Q: The target is a polymerase beta nucleotidyltransferase domain-containing protein from Gallibacterium.

Target sequence: MCKLDIQPQHFEIVKQILRTYLPDYEVRAFGSRVKQTATTFSDLDLAVMSEKALSLRQLCEVEQAFSDSDLPWKVDVVDWATTTPAFQAIIMQKSIVIQQKPA

Starting nanobody sequence: EVQLVESGGGVVQPGRSLRLSCAASGFLIIFIRMHWVRQAPGKGLEWIGNIDFFRDTDYNPSLKSLVTISRDDSTNTLYLQMNSLRAEDTAIYYCARPKRYYIGGRPIFILAYWGKGTLVTVSS

The predicted pose of the binder on its target:
């Protein structure tokens, strides 16, 4: 399993927020915390593997939940369905699944 | 909207115990490091303690033996248990939550959301 560069206690907070606000989606981490290039306060980049664009309300709620949390860094949430094919390829090149889509 | 409503205050005799409640709405307290703070008449704010996601608590050392913070995630409610109350514990008691700000990329947490408070009066 690829290593995600965050503290275990912070990862538990991230997982619980995702289960609460985005329970129906596969979520992947990418960016510096997967590539092992993160500094202490580097963002955590997440891709929500959506088939249709998330509503503005849904995105705002999950981003607000991350912003209000005890996490020491910003969490950037990317809506896969609204990204370009070029950016999608970048995400898939080096990412890890941190939440599975339900059966 | 974010709302915090403290309750459970009143007049109590010295040596007695009291439990205060803080009902939260507009957010889930499990994800927020929640704080209790008090203000005695004519005095500044005094931090009591906080509780984090894991229910780990941190307390003002001068109050540590007298207070316990807990929460009920199913009712979204924060609690402050106070024991062996003294006249000097007379104060308005507030629950508060931090808001994260970034200064030069570094996170700073400031208590930005407060309830209206609940008055505790300890007198014989």
């Amino acid at each position: 399993m690829c290593k995600l560069d965050i503290q275990p206690q912070h990862f538990e907070i991230v997982k619980q927020i995702l289960r609460t606000y985005l329970p129906d989606y596969e979520v992947r981490a990418f960016g510096s915390r997967v590539k092992q290039t993160a500094t202490t306060f580097s963002d955590l980049d997440l891709a929500v593997m959506s088939e249709k664009a998330l509503s503005l309300r849904q995105l705002c709620e999950v981003e607000q939940a991350f912003s209000d949390s005890d996490l020491p860094w910003k969490v950037d949430v990317v809506d896969w369905a609204t990204t370009t094919p070029a950016f999608q390829a970048i995400i898939m090149q080096k990412s890890i699944v941190i939440q599975q889509k339900p059966a | 909207e974010v709302q915090l409503v403290e309750s459970g205050g009143g007049v109590v005799q010295p040596g007695r115990s009291l439990r205060l409640s803080c009902a939260a709405s507009g957010f889930l307290i499990i994800f927020i490091r929640m704080h209790w703070v008090r203000q005695a008449p004519g005095k500044g704010l005094e931090w009591i303690g906080n509780i984090d996601f894991f229910r780990d608590t941190d307390y003002n050392p001068s109050l540590k033996s007298l207070v316990t913070i807990s929460r009920d995630d199913s009712t979204n409610t924060l609690y402050l248990q106070m024991n062996s109350l003294r006249a000097e514990d007379t104060a308005i008691y507030y629950c508060a939550r931090p808001k994260r700000y970034y200064i030069g990329g570094r996170p700073i947490f400031i208590l930005a959301y407060w309830g209206k408070g609940t008055l505790v009066t300890v007198s014989s």

A: Every structure and binding outcome here is a computed prediction, not a measurement.

Q: With each chain numbered sequentially, the first candidate puts glutamine in place of Phe54 in the binder's CDR2. How does that affect binding?

A: Very unfavourably: predicted binding suffers badly. Phe54 rests against the target's Gln9 and Glu12, and with glutamine the model finds no reliable placement for the binder. Losing the ring's broad packing surface may be more than this design can tolerate. The starting design remains the incumbent, the best so far, on which the next swap is made.

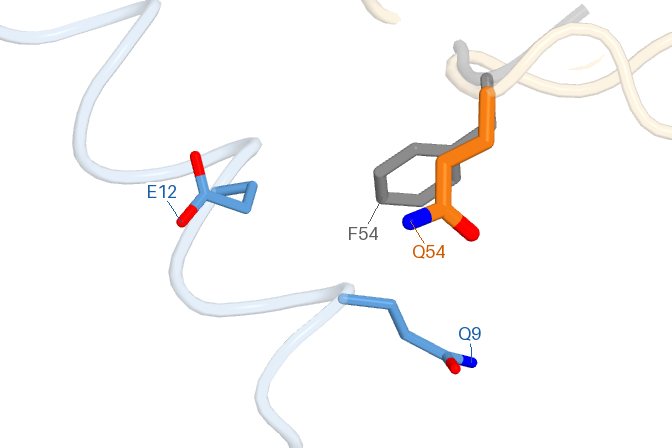
Glutamine in place of Phe54 near target Gln9 and Glu12, with the old side chain gray, the new one orange and target residues blue. These views use one predicted model apiece and draw its polar contacts as dashes; some don't hold up in repeat predictions, and the text doesn't count them.

Q: Does valine in place of Phe53, next door in CDR2, make the nanobody a weaker binder?

A: Yes, it is predicted to be far weaker. Phe53 lies against Ile13 and Gln16 on a target helix, and the valine candidate has no dependable bound structure. A short, branched side chain probably cannot cover the helix as the ring does.

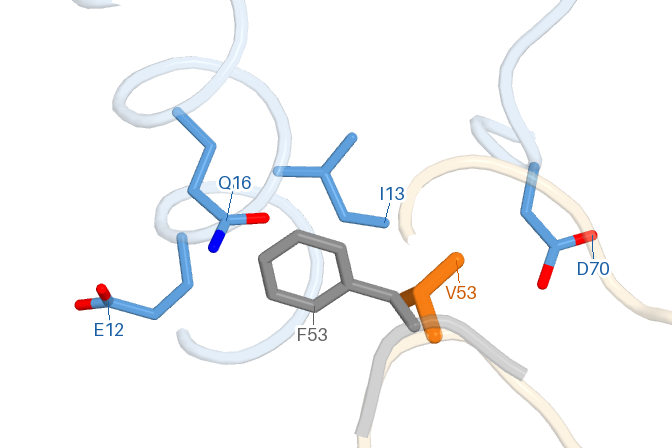
Valine in place of Phe53, with target Glu12, Ile13, Gln16 and Asp70.

Q: Is the candidate with valine in place of Arg100, in CDR3, worse at binding than the incumbent?

A: Yes, far worse in the model. Arg100 hydrogen-bonds to the target backbone at Phe66, Ser67, Ser69 and Leu71, where a helix gives way to a loop. Valine's side chain cannot donate hydrogen bonds, which may explain why no convincing complex emerges.

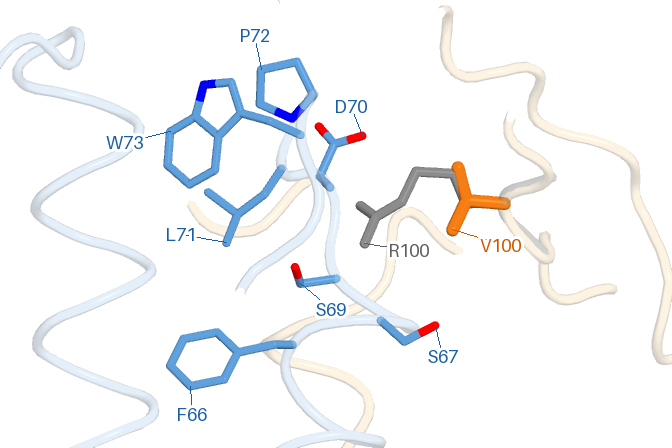
Valine in place of Arg100, with target Phe66, Ser67, Ser69 and Leu71.

Q: True or false: with tyrosine in place of Arg100, the nanobody binds about as well as the incumbent?

A: False; it is expected to bind far worse, and its position on the target is uncertain. Tyrosine can donate a hydrogen bond, but a neutral hydroxyl on a rigid ring seems a poor substitute for a flexible, positively charged side chain.

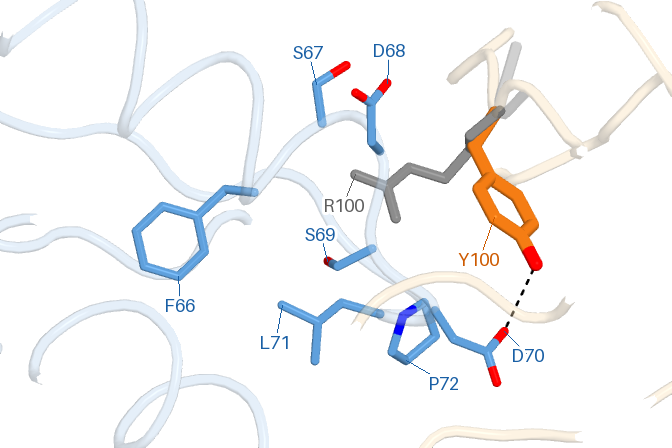
Tyrosine in place of Arg100, beside the target stretch from Phe66 to Pro72.

Q: Where does histidine in place of Ile32, in CDR1, land relative to the incumbent?

A: Far below it in predicted binding. Ile32 packs against the target's loop residue Asp68. A flat, polar ring may fit that spot less well, though there is no trustworthy structure of this candidate to confirm it.

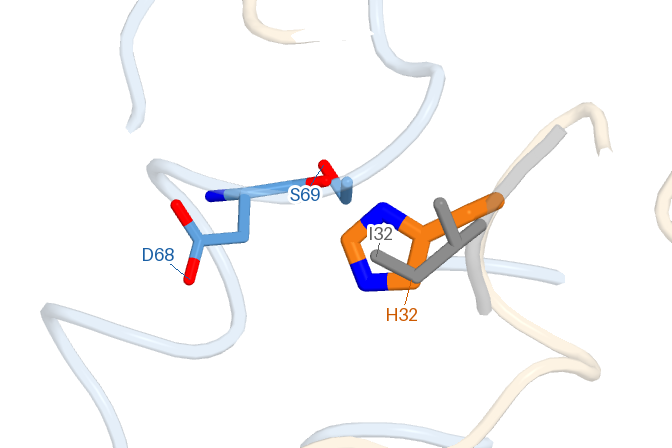
Histidine in place of Ile32, with target Asp68 and Ser69.

Q: What is the effect of lysine in place of the binder's Arg100?

A: Strongly favourable: predicted binding improves greatly, and this candidate becomes the incumbent. Lys100 keeps the hydrogen bonds to the target backbone at Phe66, Ser69 and Leu71, and now packs against Ser67. Elsewhere, binder Tyr102 gains contact with target Trp73, and binder Phe109 with target Asp70. Lysine's compact charged tip plausibly nestles among the carbonyls at the helix end better than arginine's broad one, letting CDR3 settle closer.

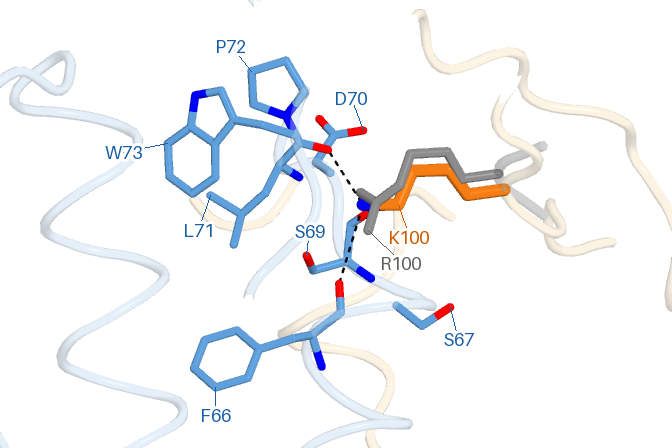
Lysine in place of Arg100, with target Phe66, Ser67, Ser69 and Leu71.

Q: With Lys100 carried forward, does isoleucine in place of Phe109 in CDR3 weaken binding?

A: Yes, the prediction is weaker. Phe109 leans on the target's Asp70, whereas isoleucine makes no lasting contact. Binder Lys100 also loses its hydrogen bond to target Phe66, suggesting that the ring helps hold CDR3 in position.

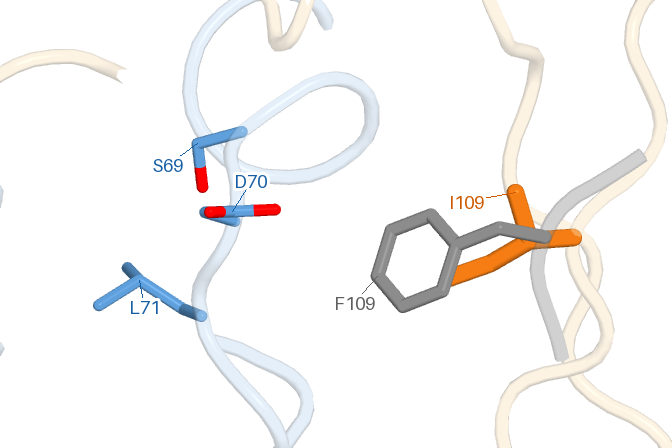
Isoleucine in place of Phe109, with target Ser69, Asp70 and Leu71.

Q: Is a candidate with tyrosine in place of Phe31, in CDR1, worse than the incumbent?

A: Yes, its computed binding is far worse. Phe31 sits against the target helix at Gln16, Ile17, Thr20 and Tyr21, and the tyrosine version cannot be placed with confidence. The added hydroxyl may lack room, or be buried without a partner.

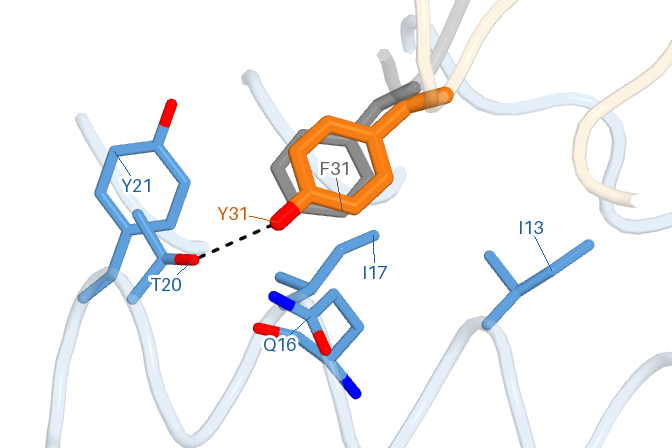
Tyrosine in place of Phe31, with target Gln16, Ile17, Thr20 and Tyr21.

Q: Suppose I claim that histidine in place of the binder's Lys100 leaves binding about equal. True or false?

A: False; modelled binding is far worse. Histidine touches target Ser69 and hydrogen-bonds to the backbone there and at Ser67, but lacks lysine's bonds to Phe66 and Leu71. Binder Phe54 also parts from target Ile13, and binder Phe109 from target Asp70. A shorter, mostly neutral side chain seems unable to fill lysine's role.

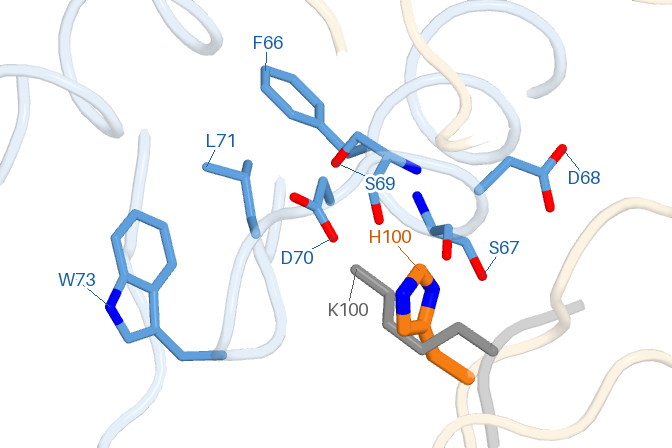
Histidine in place of Lys100, with target Phe66, Ser67, Ser69 and Leu71.

Q: And where does leucine in place of Lys100 land?

A: Far below the incumbent, by prediction, with no well-defined complex. Leucine offers hydrocarbon like lysine's stem but nothing like its charged tip, so its side chain cannot bond to the target backbone. Lys100 stays.

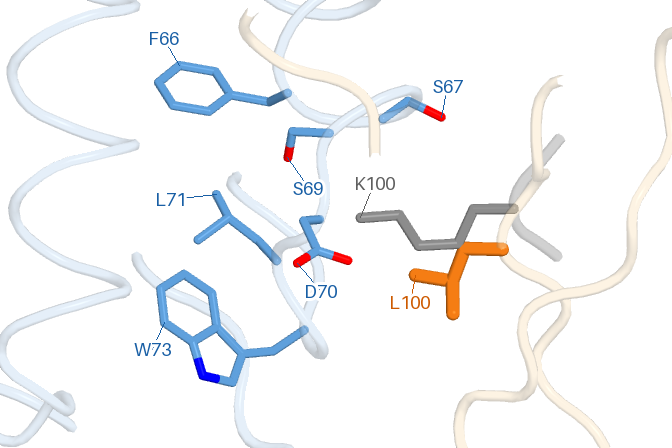
Leucine in place of Lys100, with target Phe66, Ser67, Ser69 and Leu71.

Q: How would you characterise serine in place of Phe54 in CDR2?

A: Unfavourable: predicted binding suffers. In this incumbent, Phe54 covers the target's Gln9, Glu12 and Ile13, while serine holds no consistent contact. Binder Arg97 gains packing against target Asp68, but apparently too little to make up for the ring.

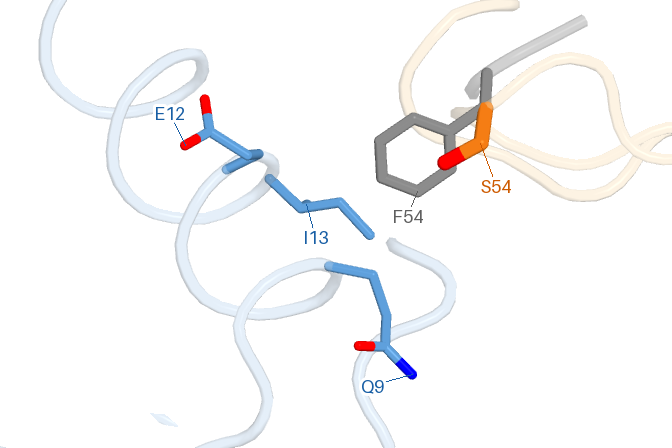
Serine in place of Phe54, with target Gln9, Glu12 and Ile13.

Q: Does phenylalanine in place of Tyr102, in CDR3, make this a weaker binder?

A: No, a stronger one in the model. Tyr102 packs against Trp73 and Lys74 in the target loop; phenylalanine keeps those contacts and adds Pro72. Without the hydroxyl, the ring may sit more snugly on this largely nonpolar surface. The new incumbent carries Lys100 and Phe102.

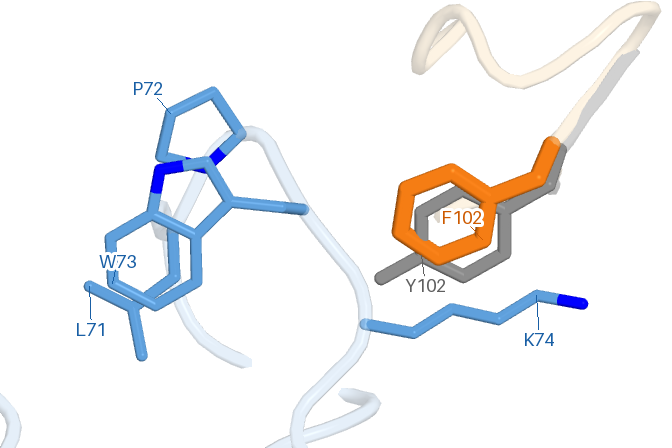
Phenylalanine in place of Tyr102, with target Pro72, Trp73 and Lys74.

Q: On that background, is histidine in place of the binder's Ile32 worse than the incumbent?

A: Yes, it is again predicted to be far worse. Histidine keeps the packing against target Asp68 and even hydrogen-bonds to its backbone, and binder Arg97 gains contact with Asp68 too. However, binder Arg33 stops packing against target Asp70. These contacts do not readily explain so large a drop, but an added hydrogen bond is evidently no guarantee of improvement.

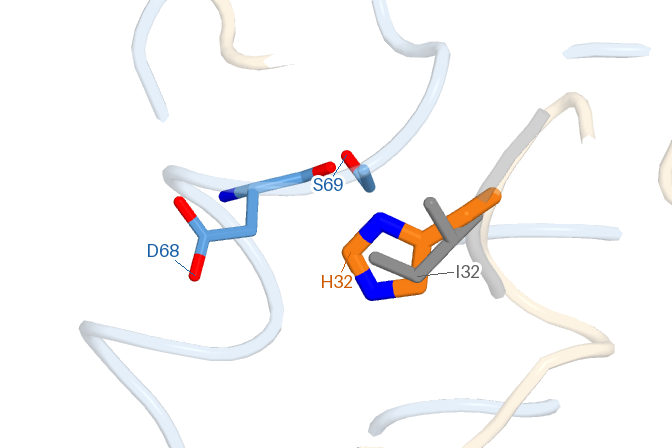
Histidine in place of Ile32, beside target Asp68 and Ser69.

Q: True or false: the candidate with tryptophan in place of Phe102 and the incumbent bind about equally?

A: True, as far as the prediction goes. Tryptophan meets the same target residues, Pro72, Trp73 and Lys74. The larger ring appears to fit without adding anything useful, so the incumbent keeps Phe102.

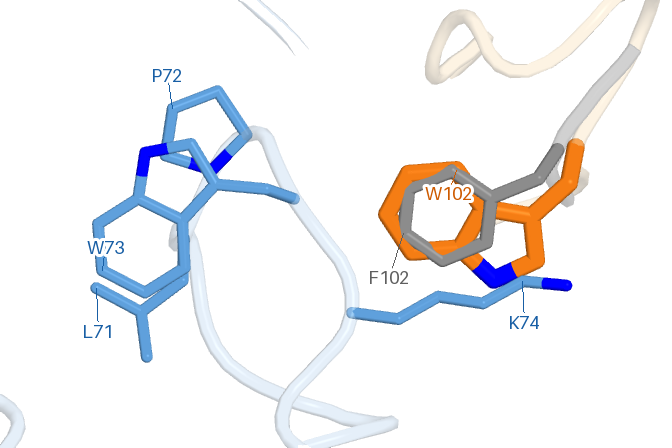
Tryptophan in place of Phe102, with target Pro72, Trp73 and Lys74.

Q: Where does leucine in place of Phe102 fall against the incumbent?

A: Below it in computed binding. Leucine retains contact with the target's Lys74 but loses Pro72 and Trp73. Being hydrophobic seems insufficient here; a broad aromatic face probably spans the patch better.

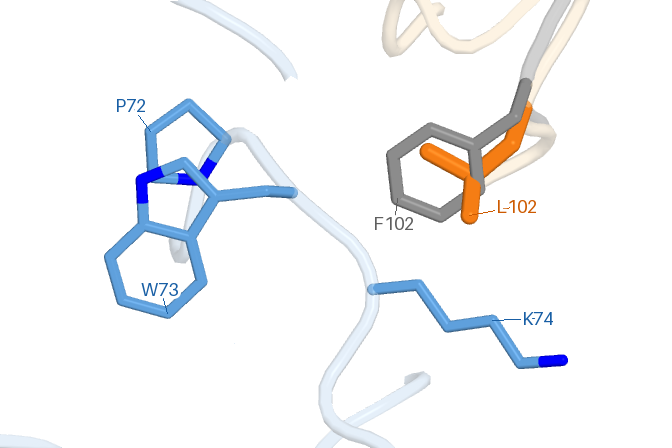
Leucine in place of Phe102, with target Pro72, Trp73 and Lys74.

Q: What effect does valine in place of Phe53 have on the present incumbent?

A: A very unfavourable one: predicted binding falls sharply. Valine keeps target Ile13 and picks up Asp70, but gives up Glu12 and Gln16. Binder Phe31 gains a backbone-to-backbone hydrogen bond with target Asp70 while leaving Thr20 and Tyr21, and binder Arg33 loses its packing on Asp70. As before, the ring's coverage of the helix seems hard to replace.

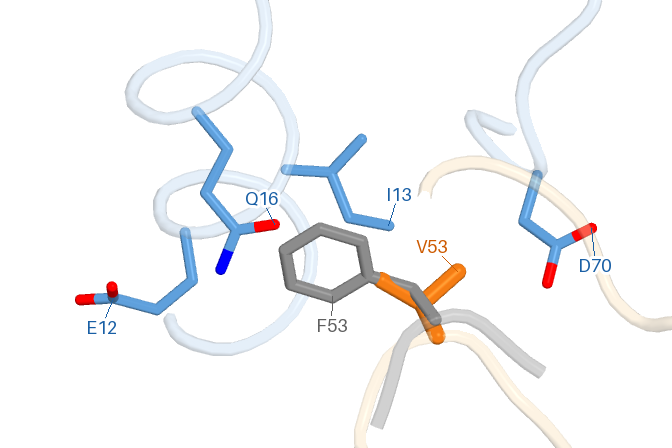
Valine in place of Phe53, beside target Glu12, Ile13, Gln16 and Asp70.

Q: Does serine in place of Phe54 weaken the binder that carries Lys100 and Phe102?

A: No, it is predicted to strengthen it, and Ser54 joins the incumbent. Serine gives up the ring's contacts with target Gln9, Glu12 and Ile13 and has no stable ones of its own. The gains lie in CDR1: binder Phe31 and Ile32 now touch target Ser69, and Phe31 makes a backbone-to-backbone hydrogen bond with target Asp70. Meanwhile, Phe31 leaves target Thr20 and Tyr21, and binder Arg33 stops packing against Asp70.

A small residue may let the binder shift toward the target loop. Yet the same swap hurt predicted binding alongside Tyr102, so its benefit appears to depend on Phe102, for reasons the contacts do not reveal.

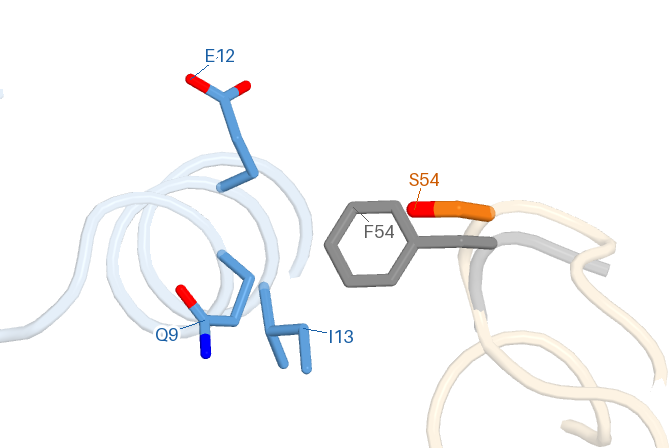
Serine in place of Phe54, beside target Gln9, Glu12 and Ile13.

Q: Is the candidate with leucine in place of Phe109, in CDR3, worse than this incumbent?

A: Yes, far worse in predicted binding. Like isoleucine, leucine fails to keep the ring's contact with target Asp70. Binder Phe31 and Ile32 lose target Ser69, and binder Arg33 trades its backbone hydrogen bond to Asp70 for packing and a salt bridge. The binder's Asp52 also comes close to Asp70, pairing like charges. The ring may therefore help maintain a favourable arrangement around that target aspartate.

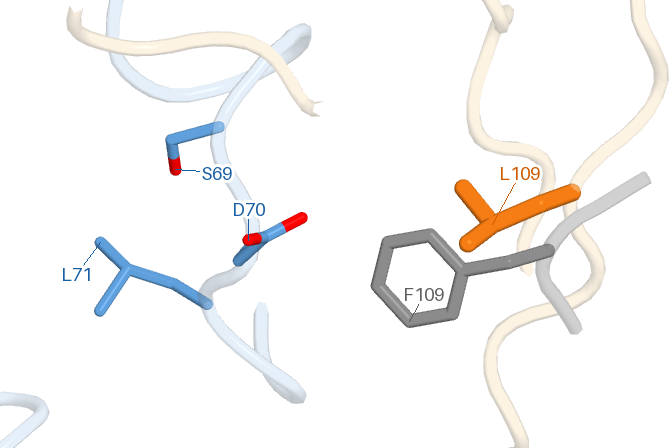
Leucine in place of Phe109, with target Ser69, Asp70 and Leu71.

Q: Which candidate ranks highest overall?

A: The one with serine in place of Phe54, lysine in place of Arg100 and phenylalanine in place of Tyr102. It is predicted to bind far better than the starting design, and its interface is modelled with confidence.

Final sequence: EVQLVESGGGVVQPGRSLRLSCAASGFLIIFIRMHWVRQAPGKGLEWIGNIDFSRDTDYNPSLKSLVTISRDDSTNTLYLQMNSLRAEDTAIYYCARPKKYFIGGRPIFILAYWGKGTLVTVSS

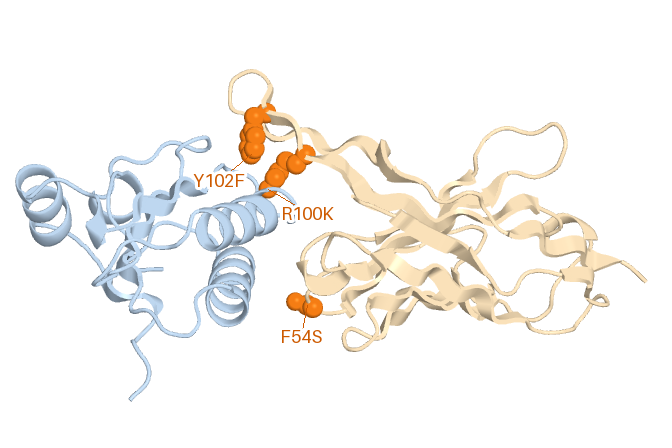
The whole final complex, with the target pale blue, the binder pale orange and the side chains that differ from the start as orange spheres.

Q: What does this target want from a binder?

A: The predictions favour a binder that grips the target's helix end and loop from Phe66 to Lys74 while covering the helix around Ile13 and Gln16. At binder position 100 they favour lysine, whose charged tip bonds to exposed target backbone. Arginine, histidine, tyrosine, valine and leucine all fare far worse.

Around that anchor, they favour aromatic rings on the binder: Phe31 and Phe53 against the helix, Phe109 against target Asp70, and phenylalanine or tryptophan at 102 across target Pro72, Trp73 and Lys74. Binder Ile32 packs against target Asp68 and Ser69. The final model also has a salt bridge from binder Arg97 to target Asp68 and a backbone hydrogen bond from binder Arg33 to target Asp70, though no swap tests either position.

The predictions argue against aliphatic replacements at binder positions 53, 102 and 109, tyrosine at 31 or 102, and histidine at 32. Position 54 depends on its surroundings: the ring is preferred in the designs with Tyr102, and serine is favoured only once Lys100 and Phe102 are both in place.